Student: A tryptophan on a helix marks this site on the target, the bacillithiol system protein YtxJ from Cytophagales. The target sequence is: MSYPLNWKSLDTIEEFDRLVETSRDKPALIFKHRPSSPESTHALQTLEADWSISPENLDLYMVDVMKDKDVAEAVTDMAGVINEYPQVLLFADGVTMYDESREMISVKKIKLALKIINRTFKWMETRV

The starting binder is an antibody Fv: VH: QVQLQESGPGLVKPSETLSLTCTVSGFKVSDFTHHWVRQAPGKGLEWLGVIFASGEAAYNTPFTSRLTISVDTSKNQFSLKLSSVTAADTAVYYCARLNSMAFDHWGQGTLVTVSS VL: EIVLTQSPDFQSVTPKEKVTITCRASQSVDTFLHWYQQKPDQSPKLLIKHATTLESGIPSRFSGSGSGTDFTLTINSLEAEDAATYYCQQSYSGPYTFGQGTKLEIK

Computed backbone of the complex, before any changes:
Amino acid sequence: MSYPLNWKSLDTIEEFDRLVETSRDKPALIFKHRPSSPESTHALQTLEADWSISPENLDLYMVDVMKDKDVAEAVTDMAGVINEYPQVLLFADGVTMYDESREMISVKKIKLALKIINRTFKWMETRV
Amino acid sequence: QVQLQESGPGLVKPSETLSLTCTVSGFKVSDFTHHWVRQAPGKGLEWLGVIFASGEAAYNTPFTSRLTISVDTSKNQFSLKLSSVTAADTAVYYCARLNSMAFDHWGQGTLVTVSS
Amino acid sequence: EIVLTQSPDFQSVTPKEKVTITCRASQSVDTFLHWYQQKPDQSPKLLIKHATTLESGIPSRFSGSGSGTDFTLTINSLEAEDAATYYCQQSYSGPYTFGQGTKLEIK
Repeated sequence: MSYPLNWKSLDTIEEFDRLVETSRDKPALIFKHRPSSPESTHALQTLEADWSISPENLDLYMVDVMKDKDVAEAVTDMAGVINEYPQVLLFADGVTMYDESREMISVKKIKLALKIINRTFKWMETRV
Repeated sequence: QVQLQESGPGLVKPSETLSLTCTVSGFKVSDFTHHWVRQAPGKGLEWLGVIFASGEAAYNTPFTSRLTISVDTSKNQFSLKLSSVTAADTAVYYCARLNSMAFDHWGQGTLVTVSS
Repeated sequence: EIVLTQSPDFQSVTPKEKVTITCRASQSVDTFLHWYQQKPDQSPKLLIKHATTLESGIPSRFSGSGSGTDFTLTINSLEAEDAATYYCQQSYSGPYTFGQGTKLEIK
């Protein structure tokens, strides 16, 4: 049985800008997908099958890299990374905190990156 | 294309404030977190702290009372101020960009000497 | 605070040899352990990120391994230009920390 994750489409630059701003309150993950690519589809299926992150902790967005090339380019230009697919990017506090591409994408690494980001913010609060 | 460059006075008197600026180019300062790292002569690397584009900062424990890191997004710069310096603060100061949890680009470093 | 302990502190090496440098963390850093090279009078240069991933533009003679608490940087067939000080660094938990460094010199 397929289980759905609640992916939101990221279709415009304005939506990406809003995503970056809302990441100040809650981390956001962007999955850059090419639906016609078997590699990209397999990575998405594997990520969804292994998924164990509560929606309360992470907002999920998807970019179709062929349909919305301008959005895909804007995301990777901001992150300072090569534009690839499949590719995930994790935004928190208005900046890119983590990225991963192709076969290296895993739920375990995303969970760890989130844990480290949250630990860093808690550490900052105790130093004020 | 990606570049960070430290600037500021190379000589600071004891008890005064050390002030440095890092100018970045090839990317927006607001797109990454930025860090200061120093290295005393003949010694290892010491992480000082981080600045977010929001203006929030975190500092390594020994520096919480003396260190201020700030960002100016309009100038594509971030800065360090270290107050009440002593000879122990003599070091090469580096600015660095964090990308995917590693420091992928560093400035050239600037030596700051604390001496009478 | 996570302490990173490198071994050895210093090594005098012959070109073409295989060199191994270790880094031990006082608690698990999972794979958030990175290696830097610093040549005399230069800034640090990222070699390996996330324990095993070679940074773009770094020669393939460099490799990294390990996870958790025990990590290794390997230089296969050392070249003269590899004479430098090498640092491990963790980004698992703030404050971020570096190992004390391993200096390699050419015999």

How do they meet?

Tutor: Target Trp123 rests against VH Trp47, VH Ala58 and VL Pro95, while VL loops cover target Leu112 and Ile116. Binder residues always carry VH or VL here, and numbering is sequential along each chain. All structures and binding outcomes are computed predictions, not measurements.

Student: VL Phe32, in CDR-L1, lies against Leu112 and Ile116. Does VL Phe32Tyr improve or worsen predicted binding?

Tutor: It improves it greatly, making this the running best. Tyrosine adds a hydroxyl but touches the same two residues, so the contacts don't explain the gain.

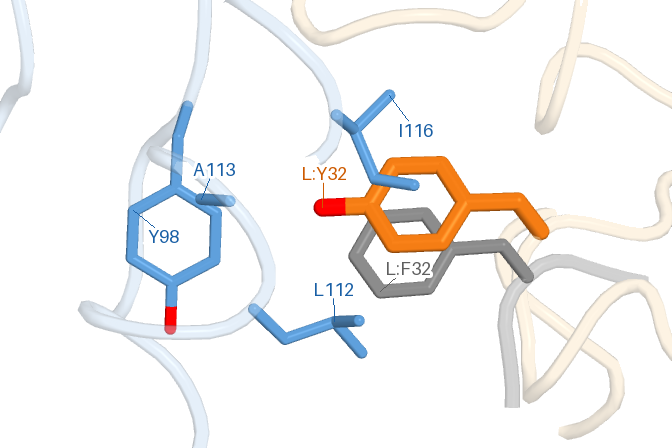
VL Phe32Tyr, with the old side chain gray, the new one orange, and target Tyr98, Leu112, Ala113 and Ile116 blue. These views use one predicted model apiece and draw its polar contacts as dashes; some don't hold up in repeat predictions, and the text doesn't count them.

Student: VH Ser54 grazes Arg24 and Asp93, and VL Tyr92 leans on Ile116 and Arg119. With VH Ser54Lys + VL Tyr92Phe, do we lose predicted affinity?

Tutor: No, it holds about level, and the running best stands. Lysine forms a salt bridge with Asp93, and phenylalanine keeps the ring's packing. Either both mutations matter little or their effects cancel.

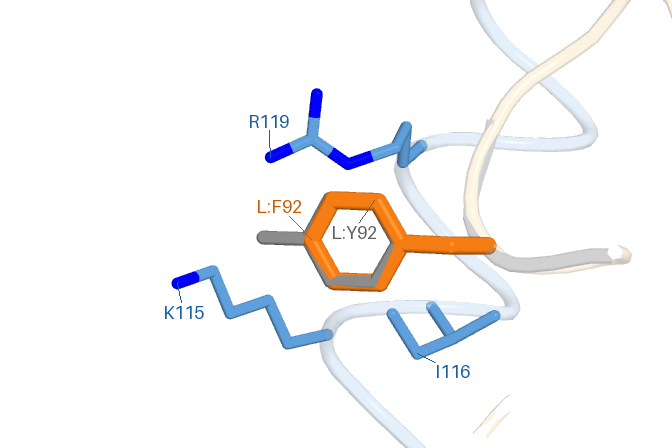
VL Tyr92Phe beside target Lys115, Ile116 and Arg119.

Student: VH Ser30 brushes Gly94 and Val95, and VH Tyr59 brushes Trp123 and Arg127. Would you keep VH Ser30Phe + VH Tyr59Leu or drop it?

Tutor: Drop it; predicted binding suffers. Both new side chains remain peripheral, and VL Tyr92 gains a hydrogen bond to Arg119. Nothing there explains the loss or singles out either mutation.

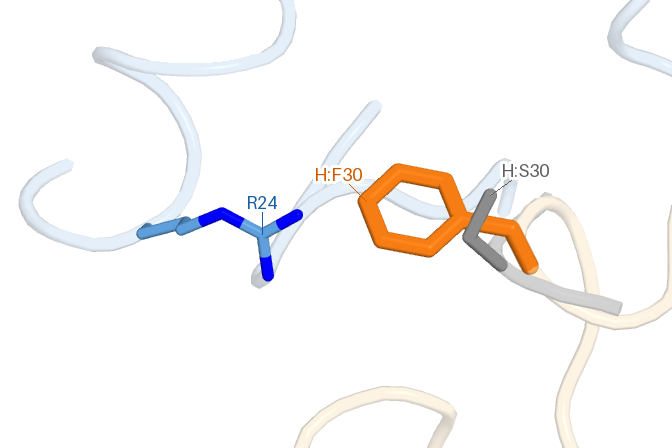
VH Ser30Phe near target Arg24.

Student: VL Ser91, in CDR-L3, only just reaches Ile116. Would you expect VL Ser91Leu to bind more strongly or more weakly?

Tutor: Neither; it is predicted to be comparable, so serine stays. Leucine hardly engages Ile116 either, and a new salt bridge from VL Asp30 to Lys115 brings no evident benefit.

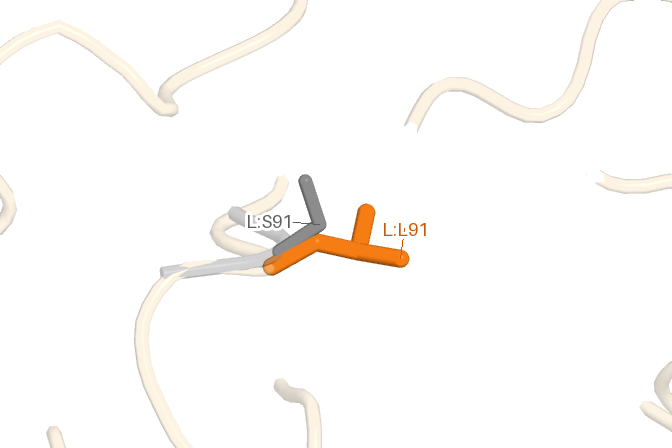
VL Ser91Leu, with no target residue close enough to draw.

Student: VH Phe52, in CDR-H2, contacts Asp93, Phe121 and Met124. Does VH Phe52Leu help or hurt modelled binding?

Tutor: It looks neutral, and phenylalanine stays. Leucine retains only Met124, while VL Tyr92 gains a hydrogen bond to Arg119. A smaller hydrophobic side chain may suffice here.

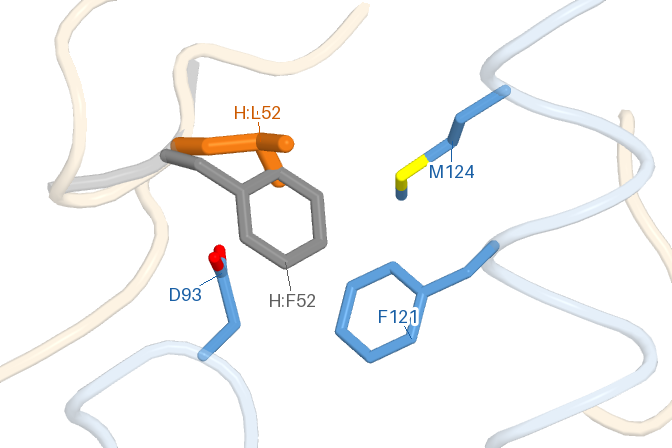
VH Phe52Leu with target Asp93, Phe121 and Met124.

Student: VH Ala53 has no consistent contact, while VH Ala58 sits against Trp123 and Met124. Does VH Ala53Glu + VH Ala58Trp cost predicted affinity?

Tutor: Yes, it falls sharply, and no reliable bound arrangement emerges. Tryptophan may be too bulky where a methyl group fits, or glutamate may be repelled by Asp93 near that loop. This variant cannot separate the two.

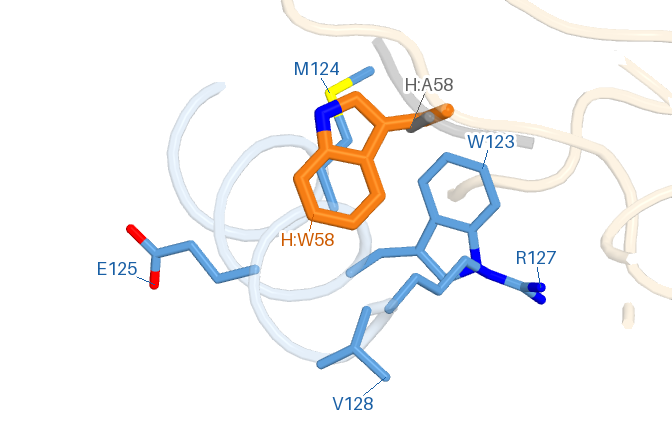
VH Ala58Trp near target Trp123, Met124 and Arg127.

Student: VH Arg97, in CDR-H3, lightly touches Gly80. Is VH Arg97Gln one to keep or drop?

Tutor: Drop it; computed binding weakens. Glutamine makes no lasting target contact, although VH Phe32 now reaches Gly80. Arginine may support the loop's shape or supply useful charge, since its direct contact explains little.

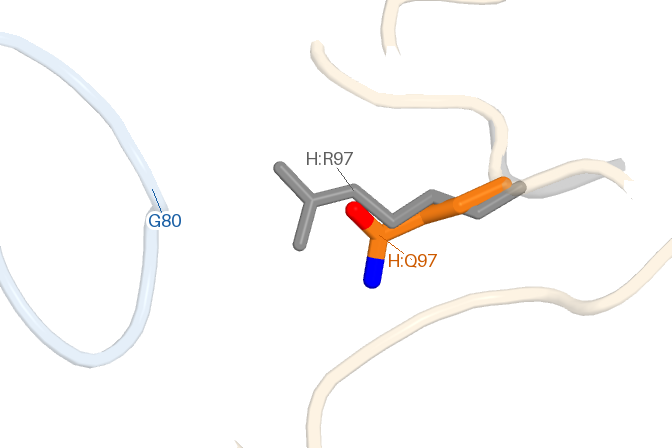
VH Arg97Gln near target Gly80.

Student: VH Asn99 hydrogen-bonds to the backbone of Ala79 and Gly80. Would VH Asn99Lys be a stronger or weaker predicted binder?

Tutor: Stronger, and it joins VL Tyr32 in the running best. Lysine loses the Ala79 bond but both hydrogen-bonds to Gly80's backbone and lies against that residue. Its long, flexible chain may fit this target loop more closely.

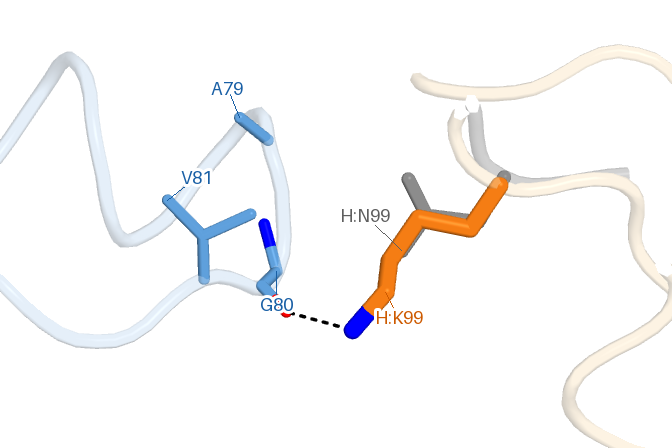
VH Asn99Lys with target Ala79, Gly80 and Val81.

Student: VL Tyr32 covers Leu112 and Ile116. Does VL Tyr32Ile improve or worsen expected binding?

Tutor: Neither; it looks neutral, so tyrosine stays. Isoleucine covers the same pair. VH Met101 gains packing with Ala113 and Ile116, while VH Ser100 loses its hydrogen bond to Asp99. Apparently neither the ring nor its hydroxyl is essential, leaving tyrosine's advantage over phenylalanine unexplained.

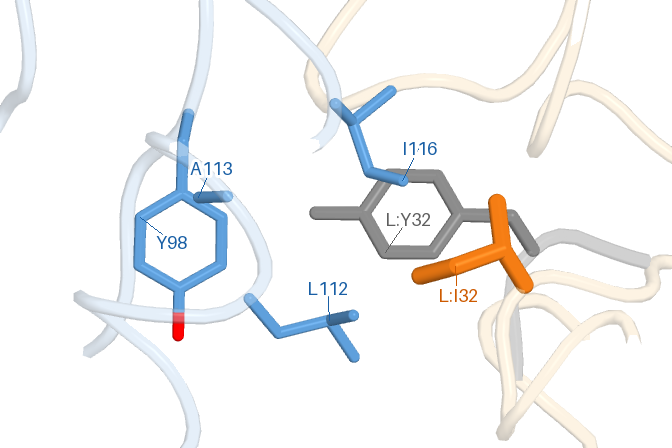
VL Tyr32Ile beside target Tyr98, Leu112, Ala113 and Ile116.

Student: VH Asp31 rests on Met78, and VH Ser54 skims Arg24. If we make VH Asp31Ser + VH Ser54Asn, do we lose modelled affinity?

Tutor: Yes, it falls, so neither is kept. Serine still meets Met78, and asparagine only grazes Arg24 and Asp93. Such similar contacts reveal neither the cause nor the mutation responsible.

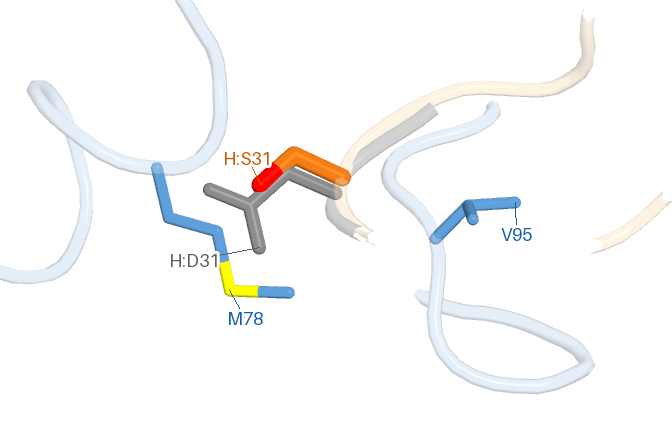
VH Asp31Ser with target Met78 and Val95.

Student: VH Ser100 sits against Tyr98 and hydrogen-bonds to Asp99, on a target strand. Would you keep or drop VH Ser100Arg?

Tutor: Drop it; predicted binding suffers badly. Arginine contacts Asp99 and forms a salt bridge with it, but the Tyr98 packing disappears. This spot probably suits a small polar group, and pairing charges may not repay the cost of accommodating arginine.

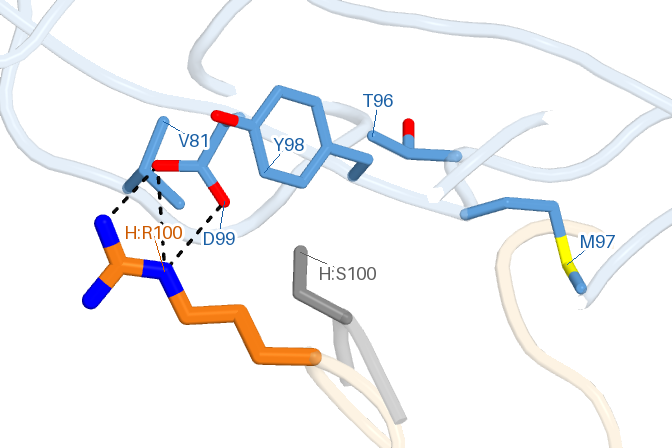
VH Ser100Arg beside target Met97, Tyr98 and Asp99.

Student: VH Ser54 still just skims Arg24. Would VH Ser54Tyr give a stronger or weaker binder in the model?

Tutor: Neither; it is comparable, and serine remains. Tyrosine hydrogen-bonds to Glu21 and spreads over Arg24, Asp93 and Gly94. At this polar edge, new contacts may merely replace equally good ones with water.

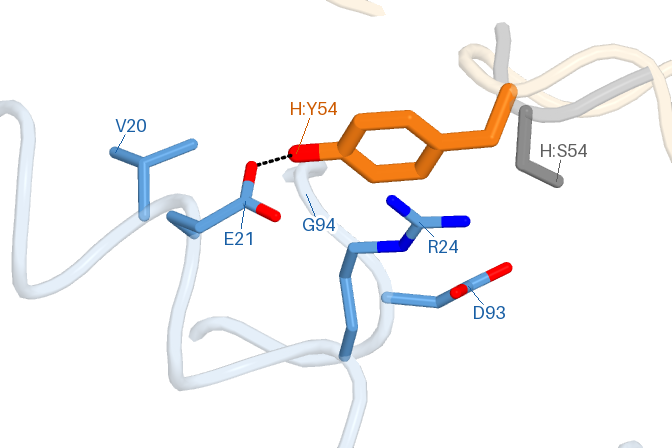
VH Ser54Tyr with target Glu21, Arg24, Asp93 and Gly94.

Student: VL Asp30, in CDR-L1, touches Leu112. Is predicted binding better or worse with VL Asp30Glu?

Tutor: About the same, so aspartate stays. The longer glutamate keeps Leu112 and reaches Lys115 for a salt bridge, whose benefit may be offset by restraining two flexible side chains.

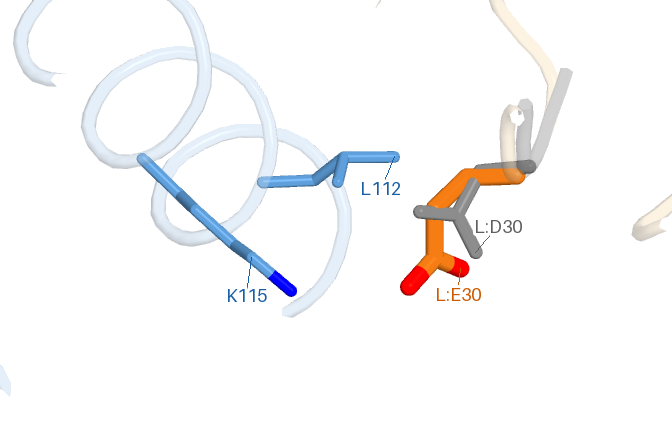
VL Asp30Glu beside target Leu112 and Lys115.

Student: VH Phe32 lies on Ala79, and VL Ser93 scarcely reaches Arg119. With VH Phe32Asn + VL Ser93Tyr, do we lose computed affinity?

Tutor: Yes, it falls steeply. Asparagine loses Ala79 and only brushes Val95, while tyrosine settles against Arg119. VL Tyr92 trades its hydrogen bond to Lys115 for a backbone one with Arg119. Losing phenylalanine's nonpolar contact is a plausible cause, but neither mutation is tested alone.

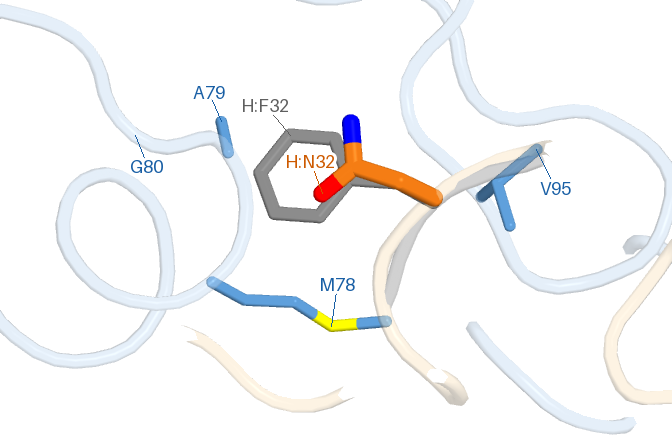
VH Phe32Asn with target Met78, Ala79, Gly80 and Val95.

Student: VH Met101 makes faint contact with Met97, Ile116 and Thr120, and the backbone of VL Gly94 hydrogen-bonds to Trp123. Would you expect VH Met101Phe + VL Gly94Pro to be stronger or weaker?

Tutor: It is predicted to be stronger, and becomes the running best. Phenylalanine nestles against Met97, Ile116 and Ile117, and proline against Arg119, Thr120 and Trp123. VH Phe52 adds Val95, VH Glu56 adds Met124, and VH Ser100 shifts its hydrogen bond to Asp99's backbone. Fuller hydrophobic packing and a stiffer CDR-L3 could each contribute, so the credit belongs to the pair.

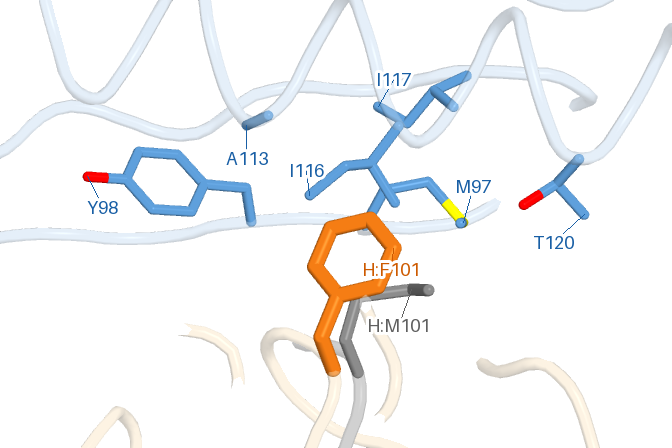
VH Met101Phe among target Met97, Ile116, Ile117 and Thr120.

Student: Which design is best overall?

Tutor: The one carrying VL Phe32Tyr + VH Asn99Lys + VH Met101Phe + VL Gly94Pro. It is predicted to bind far better than the start, with a confidently modelled interface: VH: QVQLQESGPGLVKPSETLSLTCTVSGFKVSDFTHHWVRQAPGKGLEWLGVIFASGEAAYNTPFTSRLTISVDTSKNQFSLKLSSVTAADTAVYYCARLKSFAFDHWGQGTLVTVSS VL: EIVLTQSPDFQSVTPKEKVTITCRASQSVDTYLHWYQQKPDQSPKLLIKHATTLESGIPSRFSGSGSGTDFTLTINSLEAEDAATYYCQQSYSPPYTFGQGTKLEIK

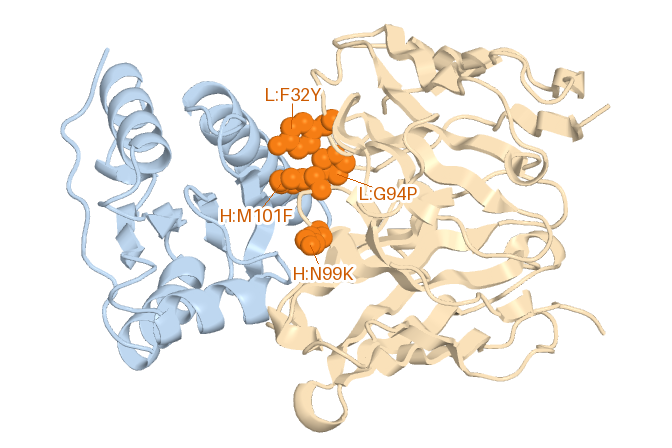
The whole final complex, with the target pale blue, the binder pale orange and side chains that differ from the start as orange spheres.

Student: What does this target want from a binder?

Tutor: The predictions favor nonpolar cover along its helix. That means tyrosine or isoleucine at VL 32 over Leu112 and Ile116, and VH Phe101 together with VL Pro94 spanning Ile116 to Trp123. VH Trp47, VH Ala58 and VL Pro95 surround Trp123, VH Phe52 meets Met124, and VL Tyr92 lies against Arg119. Away from that helix, they favor lysine at VH 99 for Gly80's backbone, a small hydrogen-bonding serine at VH 100, and retaining VH Arg97 and probably VH Phe32.

They disfavor arginine at VH 100 and the combination of bulk at VH 58 with negative charge at VH 53. Extra polar contacts from VH 54 or VL 30 bring no predicted gain.